# Substitutions in a helical minibinder against a PhnB-like protein

The starting design was an 85-residue helical minibinder, modelled against a PhnB-like domain-containing protein from Paracoccaceae. All structures and outcomes described here are computational predictions, and none was measured in an experiment.

Target sequence: MNFTPYLTFNNNCAEAMAFYANVFGGEVTAMQTFGKSALAVNLPAEMHDLVMHASLRIGDQVIMASDDPSGNYTPPRGIQVQTGLPDFTTAQRVFDALAMGGEVKMPFEATPVTSGFGMVRDRFGIPWMVNCDAPI

Starting binder sequence: SEEGAELFAKVTMPVKFLGKYAIKQFKEAGKNPEGLKEFEKKLKEVQDKLAKLASEGKEDDLEASKEILELFEKVFNDGMEKVNQ

The predicted pose of the binder on its target:
């Protein structure tokens, strides 16, 4: 059993997926736009480059995503995506990348209970918790 | 299967977002209230098929998900062509 996040973006899903692939060392394994679907004939041209569905693989994990073309997008609230990295240097690099253009909620640093922890909402509106999984 | 669960999500999200989009187009045009009612009924049938598939724990059924996607594509395209009729 595993949990798979499905993330929704405000017209920037393709950019976000490429960004996360680079940050986490993953691969975008599927990407379909509204313009390359059977629905395209009845959609305005400005919607054709929006992402209808995307999948990102990071090791054994998958993140699914799309844009929301309905005009009613709201950023996620009341959730966090938690990721644990194997060492402090890797976790710090990931945190700093996610923080670029975003809002740091807790700066990344060691605590009495973890070798490194931070919280950030990235520039795409996704809230993250980044942990260093190395033992104290 | 992982492939089936991904396809189910690929069907579910467009049904949600584009269902809302089409209803908005009918209402903004304001030219075909009977077409809107027909679209809403057919959209509900698609949504009910998705809900049934999920309630039976069959989200990874590739053929069922493909059939629902094809049904939605027809419902959506037929509806959009009627917005101004």
């Amino acid at each position: 059993m595993n949990f798979t996040p499905y993330l929704t973006f405000n017209n920037n899903c393709a950019e976000a997926m490429a960004f996360y692939a680079n940050v986490f060392g993953g691969e975008v394994t599927a990407m379909q736009t509204f313009g390359k679907s059977a629905l395209a004939v009845n959609l305005p041209a400005e919607m054709h480059d929006l992402v209808m569905h995307a999948s990102l693989r990071i090791g054994d994990q998958v993140i699914m995503a799309s844009d929301d073309p309905s005009g009613n997008y709201t950023p996620p609230r009341g959730i966090q995506v938690q990721t644990g990295l194997p060492d402090f240097t890797t976790a710090q690099r990931v945190f700093d990348a996610l923080a670029m253009g975003g809002e740091v909620k807790m700066p990344f640093e060691a605590t009495p209970v973890t070798s490194g922890f931070g919280m950030v909402r990235d520039r795409f509106g996704i809230p993250w918790m980044v942990n260093c999984d190395a033992p104290i | 299967s992982e492939e089936g669960a991904e396809l189910f999500a690929k069907v579910t999200m467009p049904v949600k977002f584009l269902g809302k989009y089409a209803i908005k187009q009918f209402k903004e045009a304001g030219k075909n209230p009977e077409g809107l009612k027909e679209f809403e009924k057919k959209l509900k049938e698609v949504q009910d098929k998705l809900a049934k598939l999920a309630s039976e724990g069959k989200e990874d059924d590739l053929e069922a998900s493909k059939e629902i996607l094809e049904l939605f594509e027809k419902v959506f395209n037929d509806g959009m062509e009627k917005v101004n009729q």

The binder's helix 1 lay across the target's sheet, meeting strand residues Y6, T8, M52, H53, S55, R57 and M64. Further along, it reached the target's loop residues F34, L39, L43, D68 and P69, as well as M47 in a helix. The binder's helix 3 rested against the target loop carrying A38, L39, N42 and L43.

Each trial was built on the best design so far, called the reference, and compared with it.

## Trial 1: K10M

The binder's K10, in helix 1, hydrogen-bonded to target Q32 and packed against target H53. Replacing it with methionine left predicted affinity about level, and the reference stayed. M10 kept the H53 contact without the hydrogen bond, which suggested that the bond contributed little.

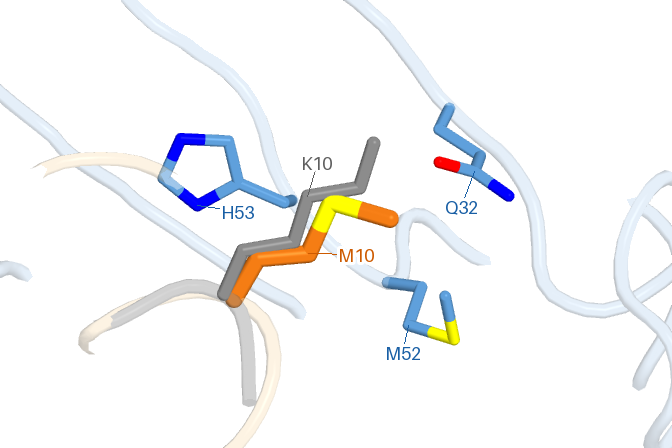
K10M beside target Q32, M52 and H53, with the old side chain in gray, the new one in orange and target residues in blue. The close-ups each come from a single predicted structure, whose polar contacts are dashed; only those that persist from model to model count as bonds in the text.

## Trial 2: F17Y and F76Y

Both of these binder phenylalanines gained a hydroxyl. F17, in helix 1, had packed on target T8, D68 and P69, and F76, in helix 3, on target L39 and L43.

Predicted affinity fell sharply, and the pair was discarded. The model could not place the variant reliably, so its contacts could not be read. Burying a hydroxyl can be costly, but either substitution or both could have been responsible.

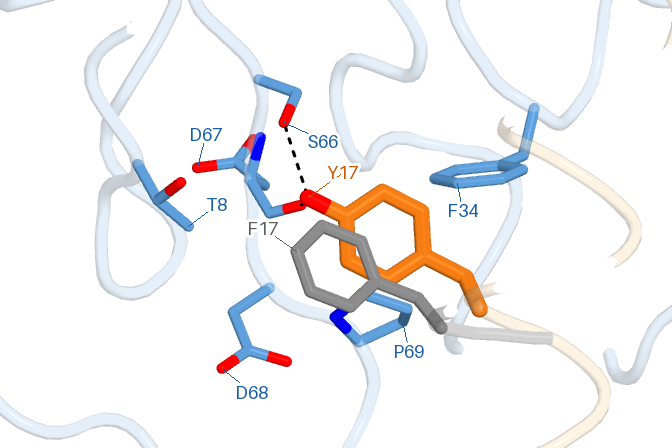
F17Y with target T8, F34, S66, D67, D68 and P69.

## Trial 3: K20E

This substitution reversed the charge of a helix 1 lysine that only grazed target S70. Predicted affinity rose, and the variant became the reference.

The contacts did not explain the gain. E20 sat near target D68, a like charge, and the binder's E6 lost its packing on target H53.

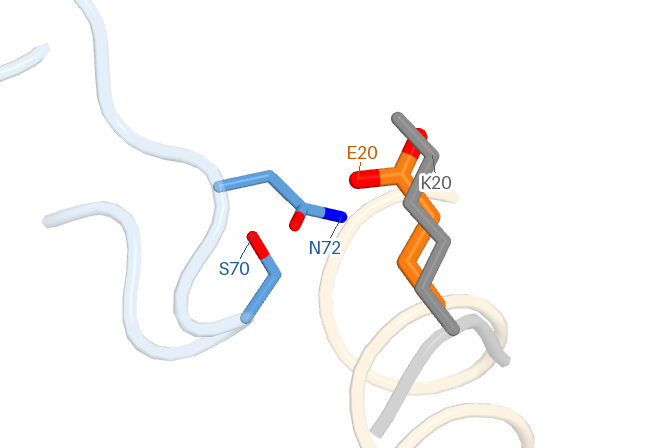
K20E near target S70 and N72.

## Trial 4: E20Q

The binder's new E20, close to target D68, was exchanged for its neutral counterpart, glutamine. Predicted affinity hardly moved, so E20 was retained. Q20 only brushed target S70 and N72. Since the acid and the amide performed alike, the earlier gain may have come from removing lysine more than from adding negative charge.

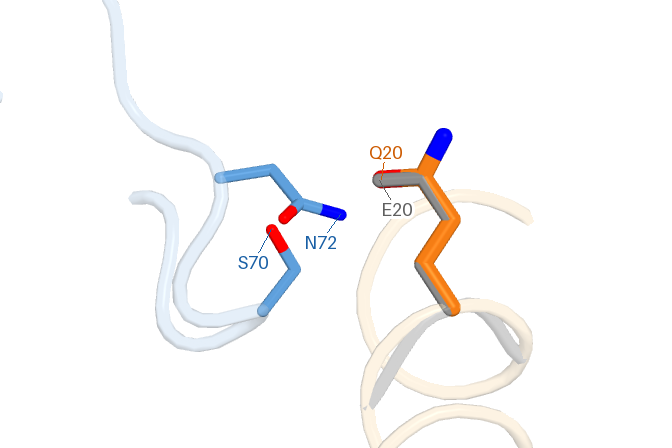
E20Q near target S70 and N72.

## Trial 5: F17Y and Y21I

This trial changed neighbouring aromatics on helix 1: F17, which lay on target T8, D68 and P69, and Y21, which lay on target L43 and M47. The result was a large fall in predicted affinity, and neither substitution was kept.

Y17 hydrogen-bonded to T8 and still packed on P69, but no longer on D68. I21 touched M47 and P69 but not L43, while the binder's K10 regained its bond to target Q32. The added hydrogen bonds apparently could not offset the altered packing, though the two substitutions could not be judged separately.

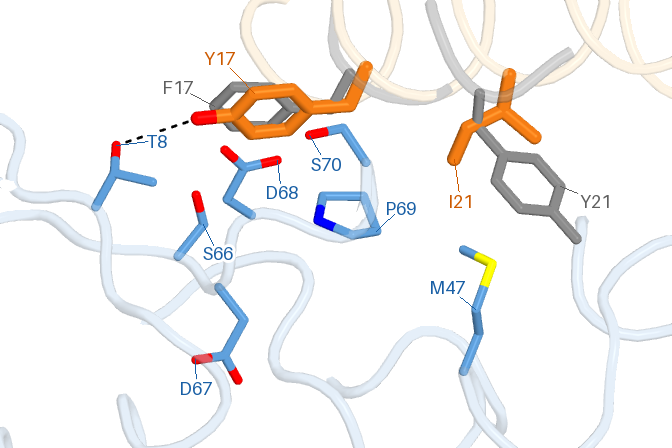
F17Y and Y21I with target T8, M47, S66, D67, D68, P69 and S70.

## Trial 6: A9G

The binder's A9, in helix 1, set its methyl group against target Y6 and M64. With glycine there, predicted affinity fell, and the alanine stayed. G9 scarcely reached Y6 and lost M64. The methyl probably filled a small space over the sheet, and glycine's flexibility may also have weakened the helix.

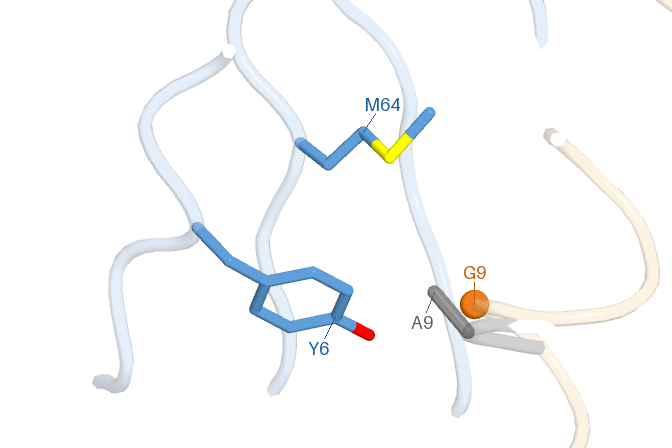
A9G with target Y6 and M64.

## Trial 7: Y21K

Lysine replaced the binder's Y21, whose ring covered target L43 and M47. Predicted affinity dropped steeply, leaving the reference unchanged.

K21 made only glancing contact with target M47 and P69. Elsewhere, binder A9 came off target M64 and binder F17 came off target T8 and D68, although K10 picked up target Q32 and M52. A slender, charged side chain seemed a poor cover for this hydrophobic patch, and losing the ring may have shifted the whole helix.

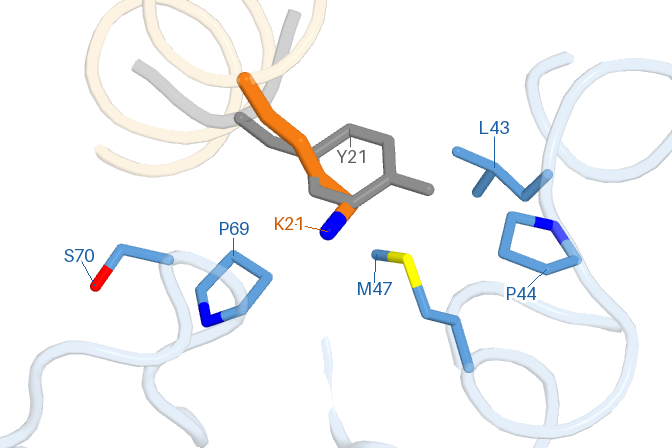
Y21K with target L43, P44, M47, P69 and S70.

## Trial 8: E59K

E59, in a binder loop, had no persistent contact with the target. Switching it to lysine made no appreciable difference to predicted affinity, and the change was not adopted. K59 also stayed clear of the target, presumably too far away for its charge to matter.

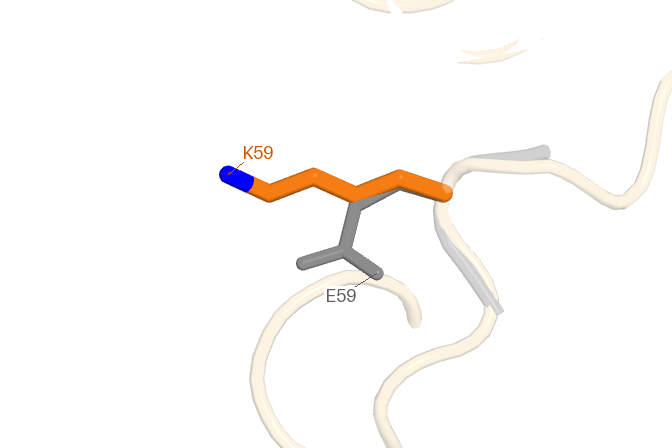
E59K, with no target residue close enough to be drawn.

## Trial 9: L18F

The binder's L18, in helix 1, packed against target F34 and L39 and was enlarged to phenylalanine. A large fall in predicted affinity followed, so leucine remained.

F18 kept those partners and added target L43, M47 and P69, but the neighbouring binder residue F17 lost target D68. The rigid ring may have crowded the site and displaced its neighbour. Touching more of the target did not amount to a better modelled fit.

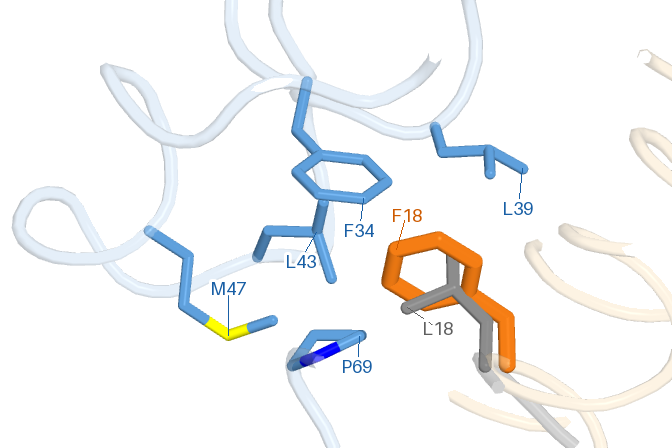
L18F among target F34, L39, L43, M47 and P69.

## Trial 10: F17L and K24H

In helix 1, F17 packed on target T8, D68 and P69, while K24 hydrogen-bonded to the backbone of target G71. With leucine and histidine in their places, predicted affinity fell a long way, and the pair was dropped.

L17 held D68 and P69 but lost T8, and H24 made no lasting target contact. Binder L18 gained target P69. Both replacements were shorter than the originals, and the lost reach of either could have accounted for the fall.

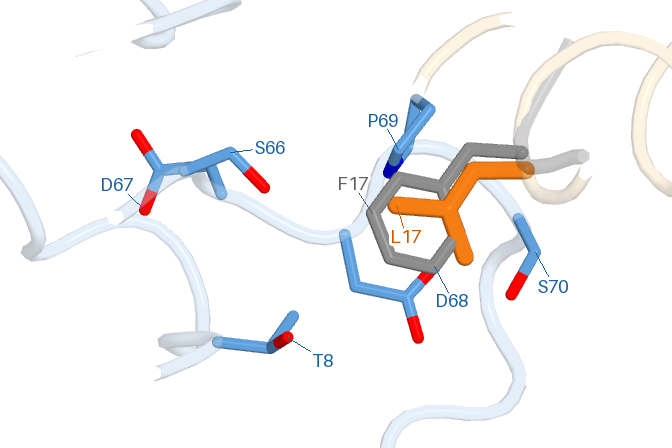
F17L with target T8, S66, D67, D68, P69 and S70.

## Trial 11: K10Q and P14L

These substitutions lay a turn apart in helix 1, where K10 rested on target H53 and P14 on target M52. Together they raised predicted affinity, and both passed into the new reference.

Q10 stayed on H53, while L14 extended from M52 to target F34 and L39. Binder F72 lost its contact with L39. Leucine plausibly filled more of the hydrophobic surface and restored a backbone hydrogen bond that proline cannot donate within a helix. Neither substitution was tested alone, however, so the credit belonged to the pair.

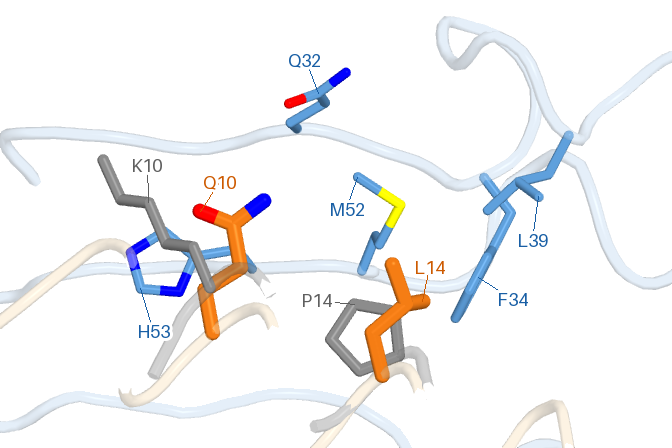
P14L and K10Q with target Q32, F34, L39, M52 and H53.

## Trial 12: L69K

The binder's L69, in helix 3, had no stable partner on the target and was changed to lysine. Predicted affinity was essentially unchanged, and the reference stood. K69 just reached target Q32 and M52, probably too lightly to contribute.

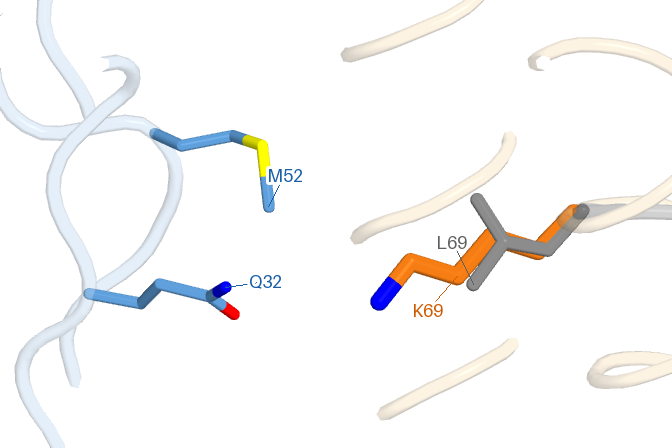
L69K near target Q32 and M52.

## Trial 13: N77M and M80N

This pair swapped a polar and a hydrophobic side chain on helix 3. N77 had hydrogen-bonded to target N42 and the backbone of target A38, and M80 had packed against N42. Predicted affinity fell, and the swap was rejected.

M77 now packed on N42 and N80 hydrogen-bonded to it, but the bond to A38 was gone. Binder L14 and L18 also lost target L39, and binder Y21 lost target L43. The original arrangement may have held this target loop against the binder's hydrophobic face.

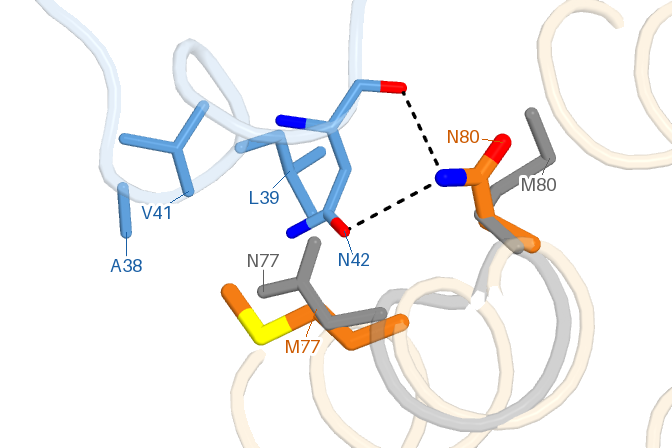
N77M and M80N with target A38, L39, V41 and N42.

## Trial 14: E81D

E81, in the binder's helix 3, lay just within reach of target N42. Shortening it to aspartate left predicted affinity much as before, so glutamate stayed. D81 made the same marginal contact, consistent with a position at the rim of the interface.

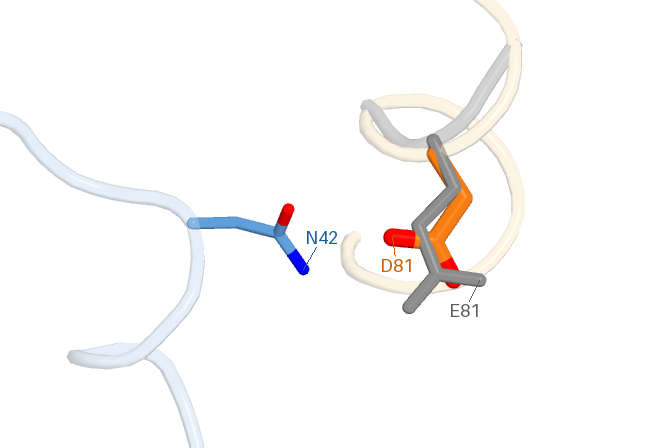
E81D near target N42.

## Trial 15: L18M

Methionine took the place of the binder's L18, which sat against target F34 and L39. Predicted affinity rose, making this variant the reference.

M18 retained both contacts and reached target L43 and P69, while binder L14 gave up L39 and binder F17 gave up P69. Phenylalanine had reached these residues too, but a flexible, unbranched chain could probably do so without crowding. The comparison was imperfect, because L18F had been tested before K10Q and P14L were present.

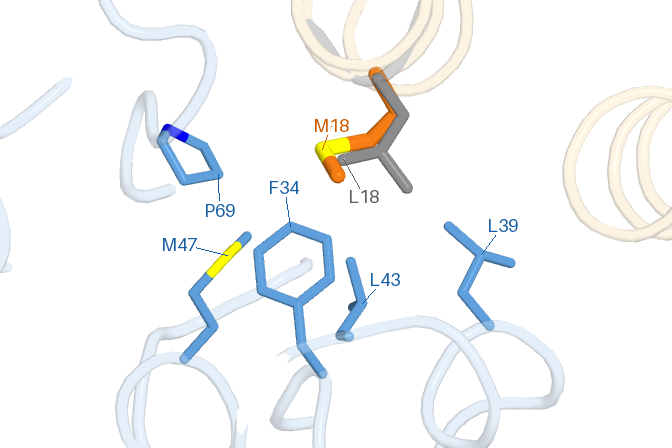
L18M among target F34, L39, L43, M47 and P69.

## Trial 16: K24R

The binder's K24, hydrogen-bonded to the backbone of target G71, was replaced by arginine. There was no clear change in predicted affinity, and lysine was kept.

R24 hydrogen-bonded to target N72 and the backbones of S70 and G71, and it also packed on G71. At this edge of the site, the extra bonds may have done little more than replace bonds to water.

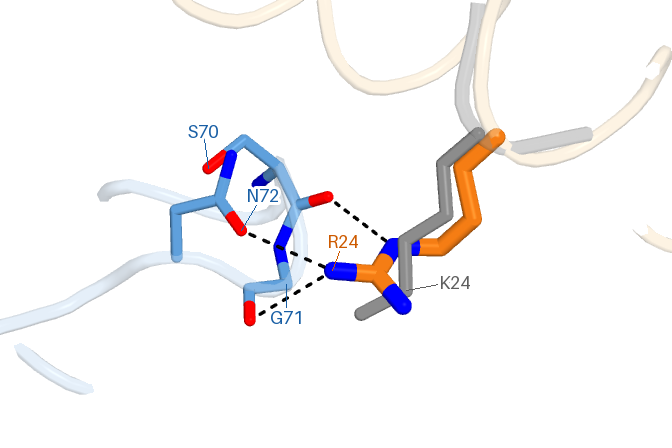
K24R with target S70, G71 and N72.

## Trial 17: E6I

The binder's E6, early in helix 1, packed on target M64. Isoleucine at this position gave about the same predicted affinity and was not carried forward. I6 also packed on M64, and binder L14 gained target H53. The contact seemed to need only some aliphatic surface, which either side chain could supply.

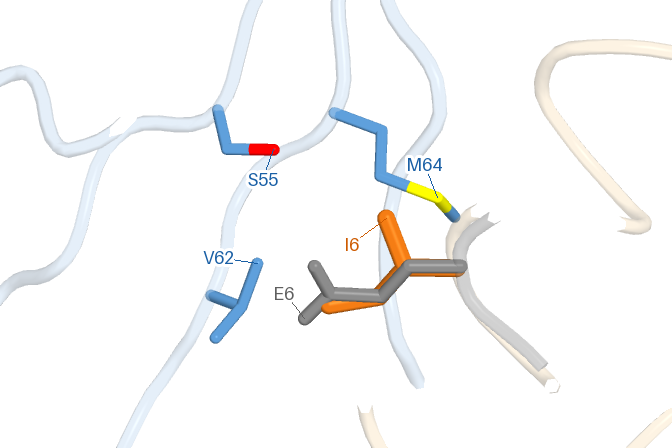
E6I with target S55, V62 and M64.

## The final design and what the target wants

The best design overall came from trial 15 and carried K10Q, P14L, L18M and K20E. Its predicted affinity was far above that of the starting design, and its interface was modelled with confidence. In that model, binder Q10 hydrogen-bonded to target H53 and binder E20 to target N72.

Final binder sequence: SEEGAELFAQVTMLVKFMGEYAIKQFKEAGKNPEGLKEFEKKLKEVQDKLAKLASEGKEDDLEASKEILELFEKVFNDGMEKVNQ

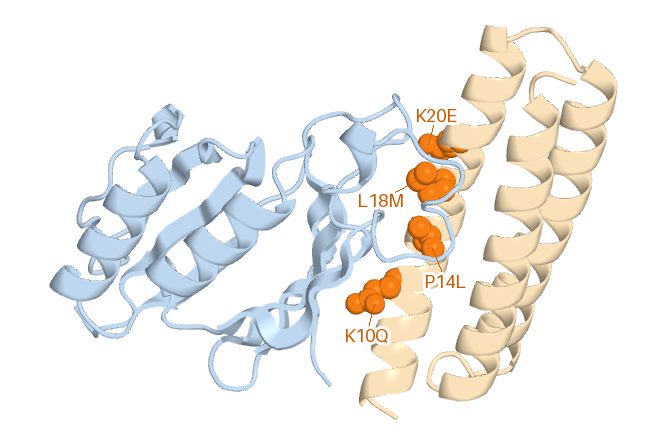
The final complex, with the target in pale blue, the binder in pale orange and the side chains that differ from the start as orange spheres.

The predictions favored a closely fitted hydrophobic face on the binder's helix 1. It comprised a small A9 against target M64, L14 on target F34 and M52 (introduced with Q10), a flexible M18 among target F34, L39, L43 and P69, and an aromatic Y21 over target L43 and M47. F17, on target T8 and D68, appeared worth keeping, although it was only ever changed alongside another residue. Binder M13 on target Y6 and the salt bridge from binder E2 to target R57 persisted but were not tested.

On helix 3, the models favored keeping F76 against target L39 and L43, with N77 hydrogen-bonded to the same loop and M80 packed on target N42, again on the evidence of paired substitutions. Binder position 20 did better with glutamate or glutamine than with lysine. Positions 6, 59, 69 and 81 tolerated the changes tried, as did position 10 with methionine and position 24 with arginine.

The predictions argued against glycine at binder position 9, phenylalanine at 18 and lysine at 21. Extra contacts alone were a poor guide, and the target seemed to want side chains that filled its hydrophobic surface without crowding it.